# Mutating a nanobody against a DUF1488 protein

The target is a DUF1488 domain-containing protein from Alcaligenaceae: MSVNNIVINDNAVNDRSAHVIWFEAAAGERTIQAGVSWEVLRARFGAGVEEASLLDAYHGHRRTLHALAERKFRESHPLPVLLSSADFPSERAGR

The starting binder is a nanobody: QVQLVESGGGLVQAGGSLRLSCAASGFTVSDSFLGWYRQAPGKQRELVAAIFPNGRTNYADFVKGRFTISRGNAKNTVYLQMNSLSVEDTAVYYCATVRSSDGGDYLEEYWGQGTQVTVSS

Structure prediction before any mutation:
């Protein structure tokens, strides 16, 4: 069955306690809850320290973050899907 | 310093109700993620319900409107109201939260010790 009416809430929410930006992503016909750490946004996506900069970095890279959340969901089914530095390639030559 | 303590579990007849509590210390539940999970014998732990800082909630598909997660901010406690319980709901129920590690290298999970819910037919 096609699910042409899946609605993803585009609002992200900052969690000052956990240091995470929470967001919704799609995985096939499902809506999944996901979070990306502030550290990832700063280290990989150009965020500064302020809440507005963290949210801007999330929104500017939403396509990438949603794809990563979907991939991690399909690999291990965590709920919520948590994206931290451990989920990104380690440092080496380039990038 | 983060501590989570579940309570409110017990034995209940099918169709009955229970209210679980997760009392938190070391952080404030009003602006934090907190999730309820369950684990039945021989099964993997699974998310039941979650509440996020903006008050948004998320429920596993099997909940089907039977459970409600909420906050009691004055008591720094998160609740799970469980109605229309069935035998398939028998499990140990845990609450959990997430915090970024020192330095931000990974996200740390903090879990309570769990409370048993047993639904008899």
């Amino acid at each position: 069955m096609s699910v042409n009416n899946i609605v993803i809430n585009d609002n992200a929410v900052n969690d000052r306690s956990a240091h995470v930006i929470w967001f919704e992503a799609a995985a096939g016909e499902r809506t999944i809850q996901a979070g990306v750490s502030w550290e990832v946004l700063r280290a990989r996506f150009g965020a500064g320290v302020e809440e507005a900069s963290l949210l801007d970095a999330y929104h500017g890279h939403r396509r990438t973050l949603h794809a990563l959340a979907e991939r991690k969901f399909r690999e291990s089914h965590p709920l919520p899907v948590l994206l931290s530095s451990a989920d990104f390639p380690s440092e080496r030559a380039g990038r | 310093q983060v501590q989570l303590v579940e309570s409110g579990g017990g034995l209940v007849q099918a169709g009955g109700s229970l209210r679980l509590s997760c009392a938190a210390s070391g952080f404030t539940v009003s602006d934090s993620f907190l999730g309820w999970y369950r684990q039945a014998p021989g099964k993997q732990r699974e998310l039941v319900a979650a509440i996020f800082p903006n008050g948004r909630t998320n429920y596993a598909d099997f909940v089907k409107g039977r459970f409600t997660i909420s906050r009691g901010n004055a008591k720094n406690t998160v609740y799970l109201q469980m109605n229309s319980l069935s035998v398939e709901d028998t499990a140990v129920y845990y609450c959990a939260t997430v915090r970024s590690s020192d330095g931000g290298d990974y996200l740390e999970e903090y879990w309570g010790q769990g409370t048993q819910v047993t639904v008899s037919s």

The site includes target strand residues V13, D15, V20, W22, Q33 and L82, loops at R16–A18 and L79–P80, and the stretch S84–A86. The nanobody's CDR1 and CDR2 loops gather around target W22, CDR3 reaches from target S17 to S84, and the framework meets target L79.

Numbering is sequential along each chain, and residues belong to the binder unless marked as the target's. All structures and binding effects here come from computation, not experiment.

1. S32 in CDR1 hydrogen-bonds to target S17. Is S32Y predicted to raise binding? It isn't; it lowers it sharply. No reliable bound structure emerges, perhaps because tyrosine is too bulky for a place that suits serine. The starting design remains the running best.

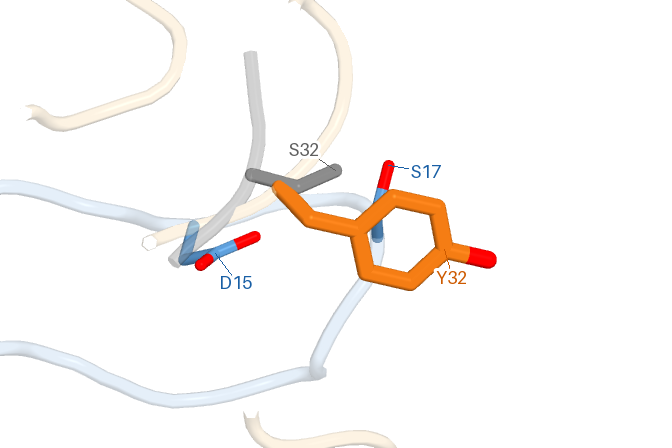
S32Y near target D15 and S17, with the old side chain gray, the new one orange and target residues blue. Only one of the repeated predictions is pictured each time, with dashes for its possible hydrogen bonds; some don't hold up in repeat predictions, and the text doesn't count them.

2. In CDR3, D105 lies near the similarly charged target E39, while E108 has no steady contact. So if I introduce D105S/E108Y, does predicted binding go down? No, it goes up, and both mutations carry forward. S105 makes a backbone hydrogen bond with target S84, N58 gains a hydrogen bond to target E24, and Y108 finds no lasting partner. The new bonds or the reduced negative charge may help, but neither mutation can be credited alone.

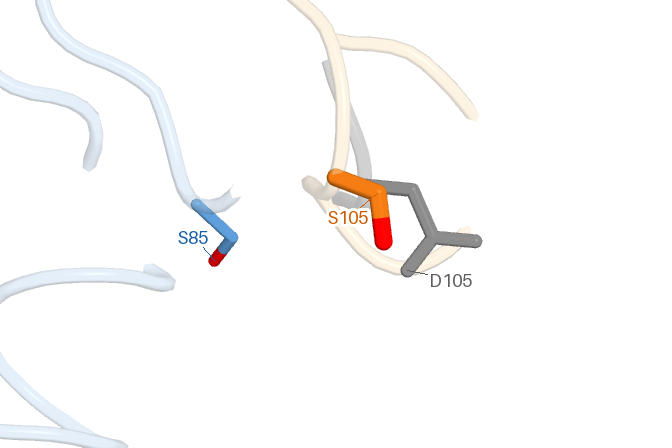
D105S beside target S85.

3. N58 in CDR2 now bonds to target E24 and rests against target Q33, while S32 still bonds to target S17. Does S32Y/N58I make the nanobody a less effective binder? Yes, it is predicted to be far less effective, and its placement becomes uncertain. S32Y did the same alone, so this says little about N58I.

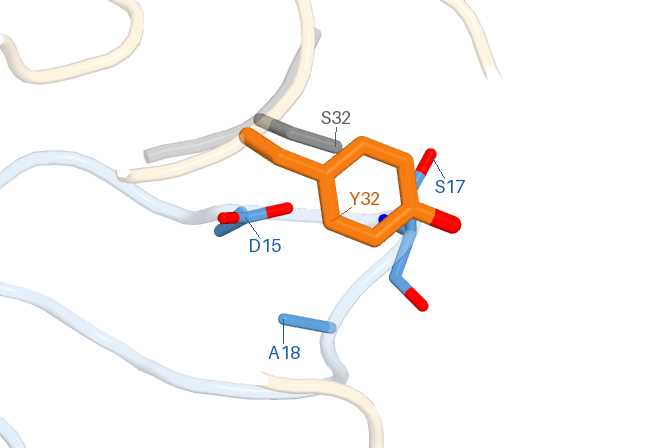
S32Y with target D15, S17 and A18.

4. S100 in CDR3 shares a backbone-to-backbone hydrogen bond with target A18. Does S100P damage predicted binding? It doesn't; binding improves, and the running best takes the proline. P100 nestles against target A18 and H19, although N58 loses target E24 and V98 loses target W22. The ring's packing and stiffness may outweigh the lost contacts.

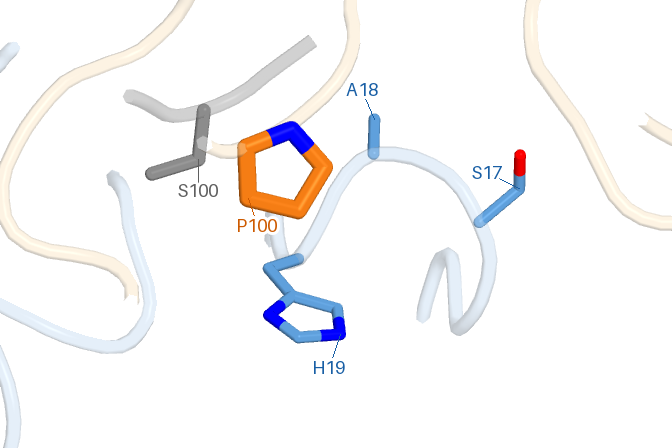
S100P alongside target S17, A18 and H19.

5. F33 in CDR1 lies against target W22 and P80, with a backbone hydrogen bond to target D15. Does F33W raise predicted binding? It doesn't; it lowers it greatly. Tryptophan keeps the same partners, so the contacts don't explain the loss. The larger ring may simply fit less comfortably.

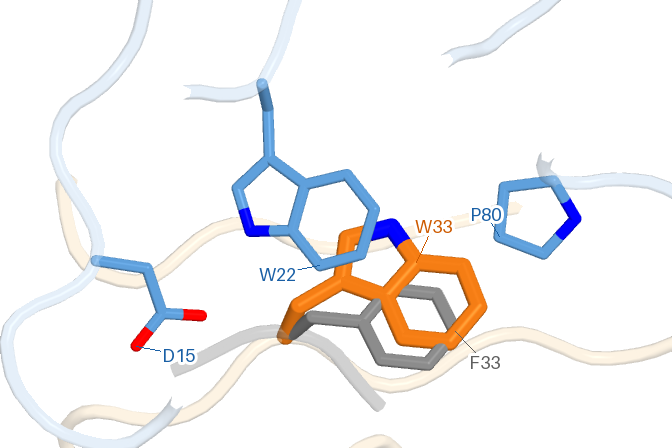
F33W among target D15, W22 and P80.

6. G104 and S105 in CDR3 only graze target E39 in the running best. If I introduce G104P/S105G, does modelled binding go down? Yes, it drops steeply. P104 holds no consistent contact, and G105 just brushes target S84 and S85. Stiffening one position while loosening the next may disturb the loop's shape.

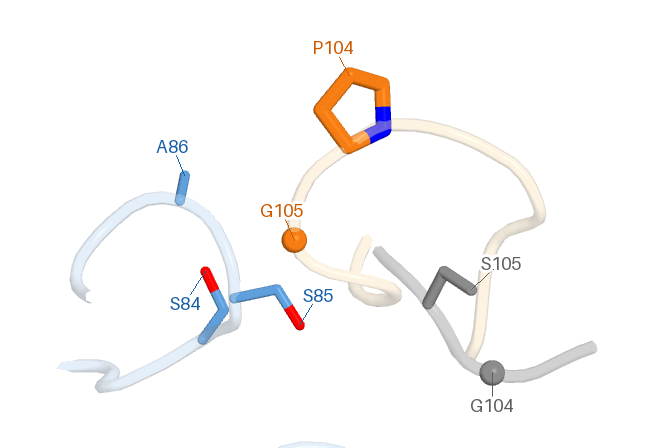
G104P/S105G near target S84, S85 and A86, with the old binder laid onto the new pose.

7. F52 in CDR2 presses against target W22 and Q33, and P100 against target A18 and H19. Does F52A/P100D render the binder less effective? Yes, much less in the prediction, which finds no dependable binding arrangement. Removing an aromatic ring or replacing a packed proline with a charge could each be responsible.

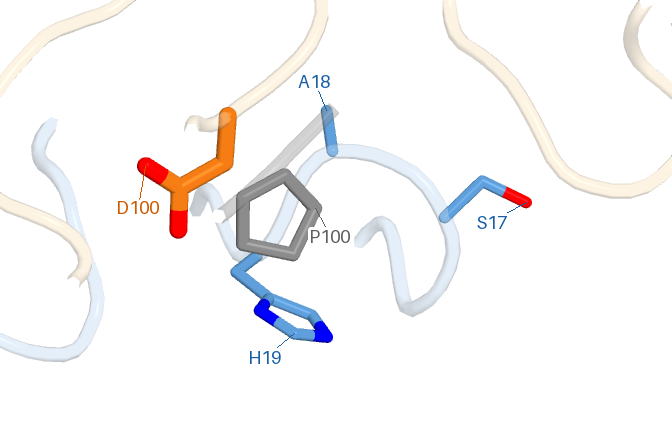
P100D with target S17, A18 and H19.

8. E109, late in CDR3, has no steady partner on the target. Does E109I harm predicted binding? It doesn't; binding improves, and the mutation joins the running best. I109 lightly touches target L82, R56 settles against target E24, and V98 regains target W22, while P100 loses target H19. A nonpolar side chain plausibly suits the neighborhood of a leucine better than an acid does, though the benefit may be indirect.

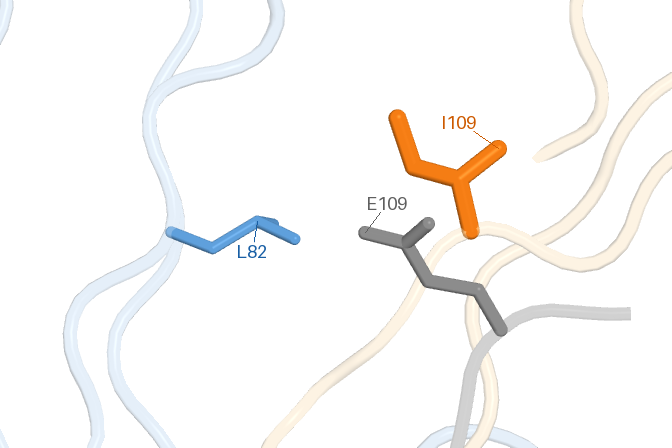
E109I beside target L82.

9. N54 in CDR2 leans on target V13, and V98 in CDR3 sits among target A18, W22 and L82. Is N54R/V98D expected to raise binding? It isn't; binding falls a long way, and the complex cannot be modelled with confidence. Burying aspartate among nonpolar residues is a likely cost, but the long, charged arginine may contribute.

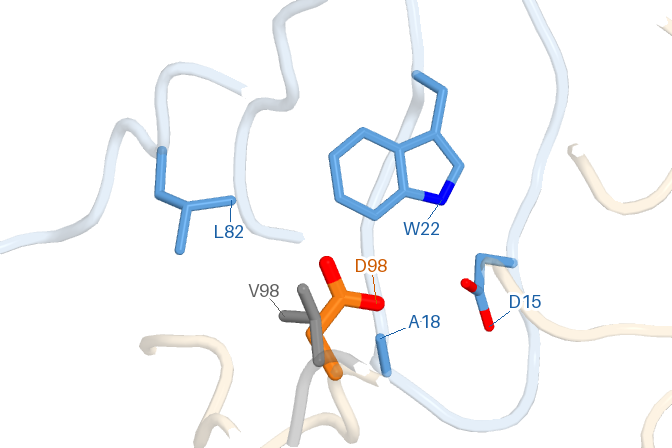
V98D near target D15, A18, W22 and L82, with the variant laid onto the earlier design's pose.

10. P53 in CDR2 rests on target V13 and D15, and Y106 in CDR3 on target A86. So if I introduce P53G/Y106R, does predicted binding go down? Yes, it drops. Neither new residue keeps a steady contact, although P100 recovers target H19. Lost packing at either position could account for the decline.

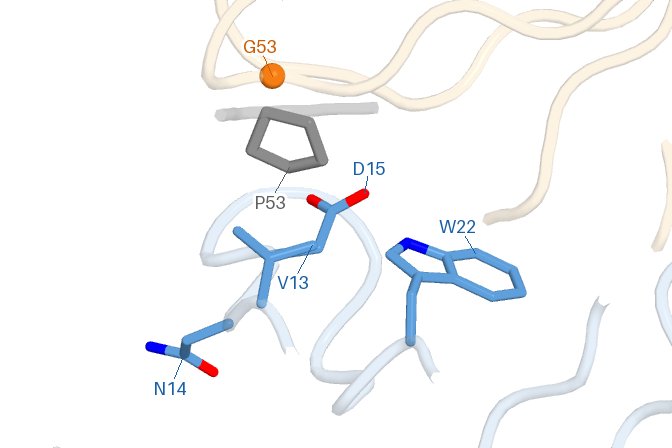
P53G with target V13, N14, D15 and W22.

11. L107 in CDR3 tucks against target V20, S37, L82 and S84, while P53 meets target V13 and D15. Does P53S/L107N make the binder less effective? Yes, it is computed to be far less effective. S53 keeps target D15 and hydrogen-bonds to the backbone of target N14, while N107 bonds to that of target A18. The new polar contacts apparently cannot repay the lost hydrophobic packing, though the two mutations' shares are unknown.

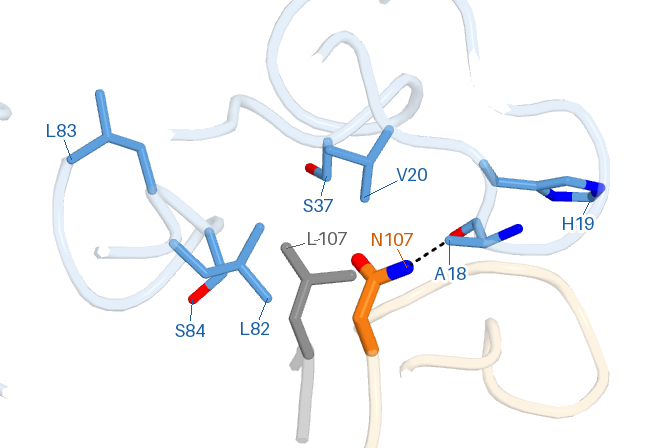
L107N amid target A18, V20, S37, L82 and S84.

12. V98 fits against target A18, W22 and L82. Does V98W damage modelled binding? It does; binding suffers. W98 keeps target W22 and L82 but not A18. Framework Y37 also loses its hydrogen bond to target L79, and L107 leaves target V20, suggesting that the large ring pushes other contacts out of place.

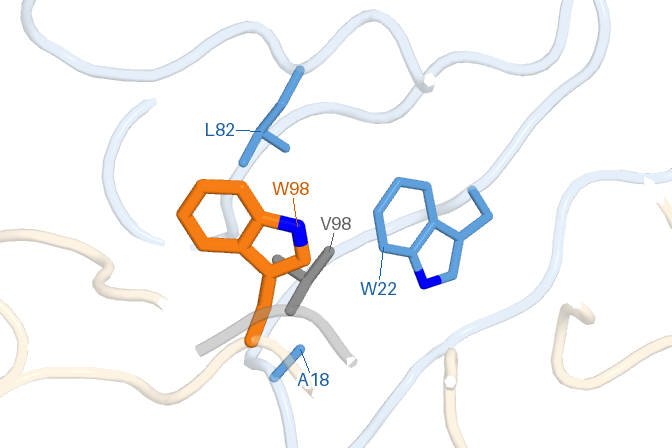
V98W with target A18, W22 and L82.

13. R56 in CDR2 forms a salt bridge with target E24 and a hydrogen bond to target Q33, and R99 in CDR3 bonds to target S17. Does R56N/R99P raise predicted binding? It doesn't; it lowers it severely. N56 only skims target N9, and P99 target A18. The binder shifts, F33 loses its bond to target D15, and P100 comes away from target A18. One or both arginines probably help hold the binder's orientation.

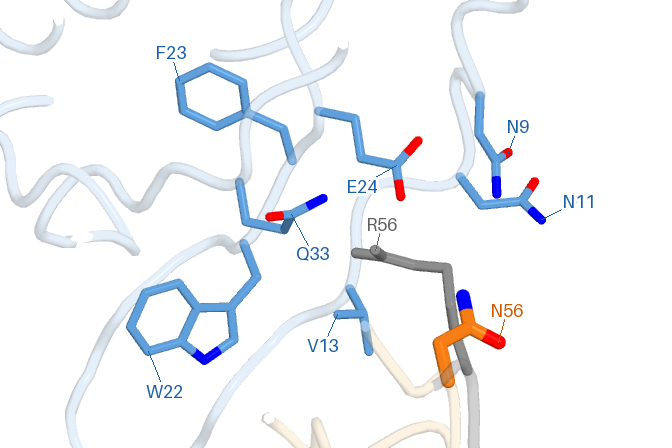
R56N with target residues including N9, E24 and Q33.

14. S105 now makes backbone hydrogen bonds with target S84 and S85. If I introduce S105T, does predicted binding go down? No, it holds about steady, and the running best keeps serine. Threonine retains the bond to target S84 but not S85, suggesting that the latter is dispensable.

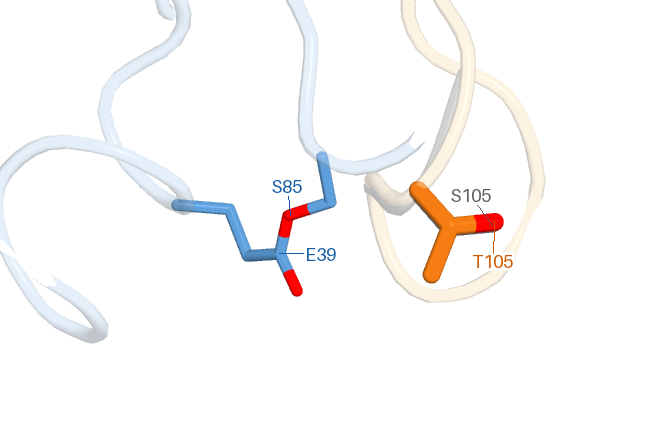
S105T near target E39 and S85.

15. Y106 lies against target A86. Does Y106H render the binder less effective? No, it is predicted to be about equally effective, and tyrosine stays. Histidine makes only glancing contact with target S84, so the packing on target A86 seems to contribute little.

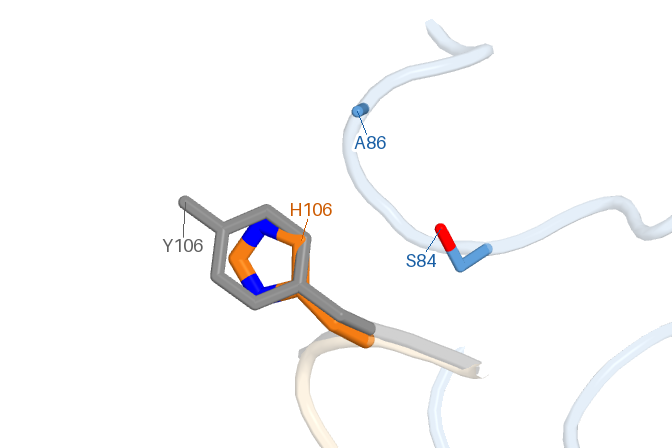
Y106H near target S84 and A86.

16. F33 has its ring against target W22 and P80 and a backbone bond to target D15. Does F33V damage predicted binding? It does; binding suffers badly. Valine keeps target D15 and W22 but loses P80. Despite some new contacts elsewhere, Y37 loses target L79, F52 loses target Q33, and P53 loses target D15. With tryptophan also faring poorly, phenylalanine's size and shape appear to matter.

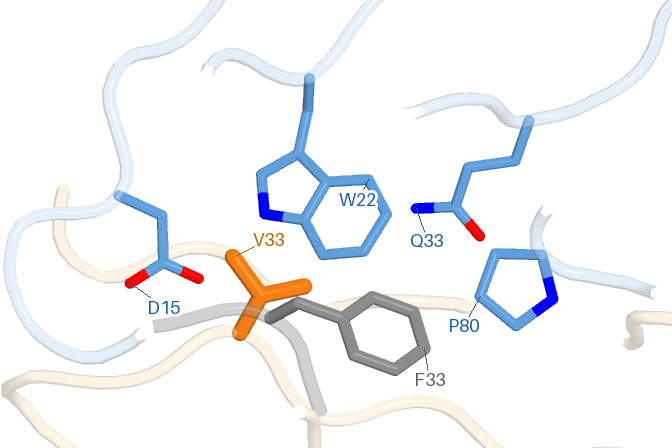
F33V among target D15, W22, Q33 and P80.

17. S105 is still bonded to target S84 and S85. Does S105D, which restores the starting residue, raise predicted binding? It doesn't; binding is essentially flat, and serine stays. D105 makes a backbone hydrogen bond with target S85. This tolerance argues against relief of repulsion from target E39 as a simple explanation for trial 2.

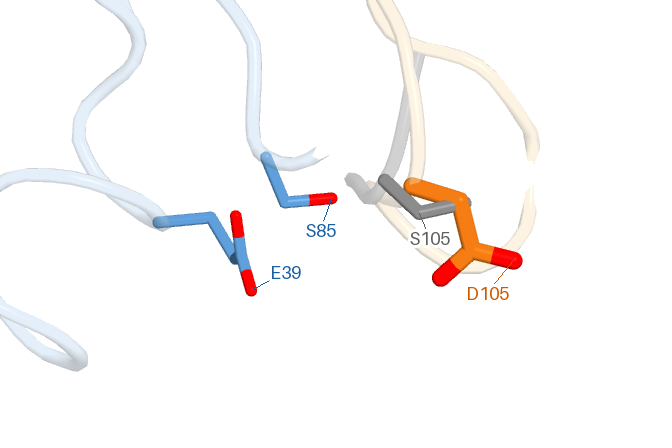
S105D near target E39 and S85.

The overall best comes from trial 8, carries S100P/D105S/E108Y/E109I, and is predicted to bind far better than the start: QVQLVESGGGLVQAGGSLRLSCAASGFTVSDSFLGWYRQAPGKQRELVAAIFPNGRTNYADFVKGRFTISRGNAKNTVYLQMNSLSVEDTAVYYCATVRPSDGGSYLYIYWGQGTQVTVSS

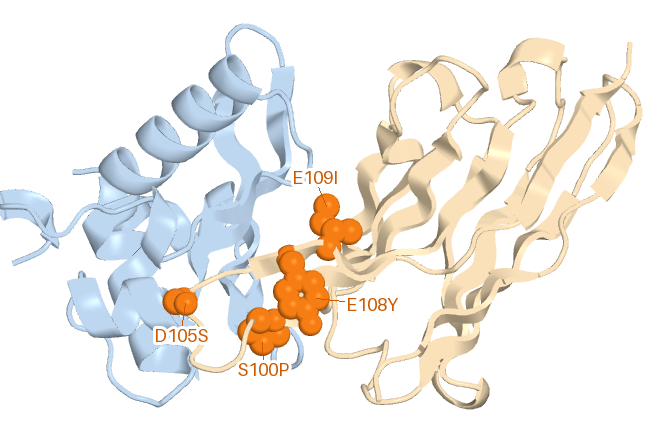
The final complex, with the target pale blue, the binder pale orange and the side chains that differ from the start as orange spheres.

Against this target, the predictions favor closely fitted nonpolar packing around target W22, P80 and L82. The clearest preferences are phenylalanine at binder position 33 and a compact hydrophobic residue, valine, at 98. F52, P53 and L107 extend that packing, while R56 and R99 make polar links to target E24 and S17, though these five were changed only in paired mutations.

In CDR3, the predictions also favor proline at 100 and isoleucine over glutamate at 109. Position 105 accepts serine, threonine or aspartate, and 106 accepts tyrosine or histidine. They argue against bulky rings at 32 and 98 and against resizing F33. Less certainly, they disfavor a charge at 98 or 100, a polar residue at 107, and a proline-glycine pair at 104 and 105.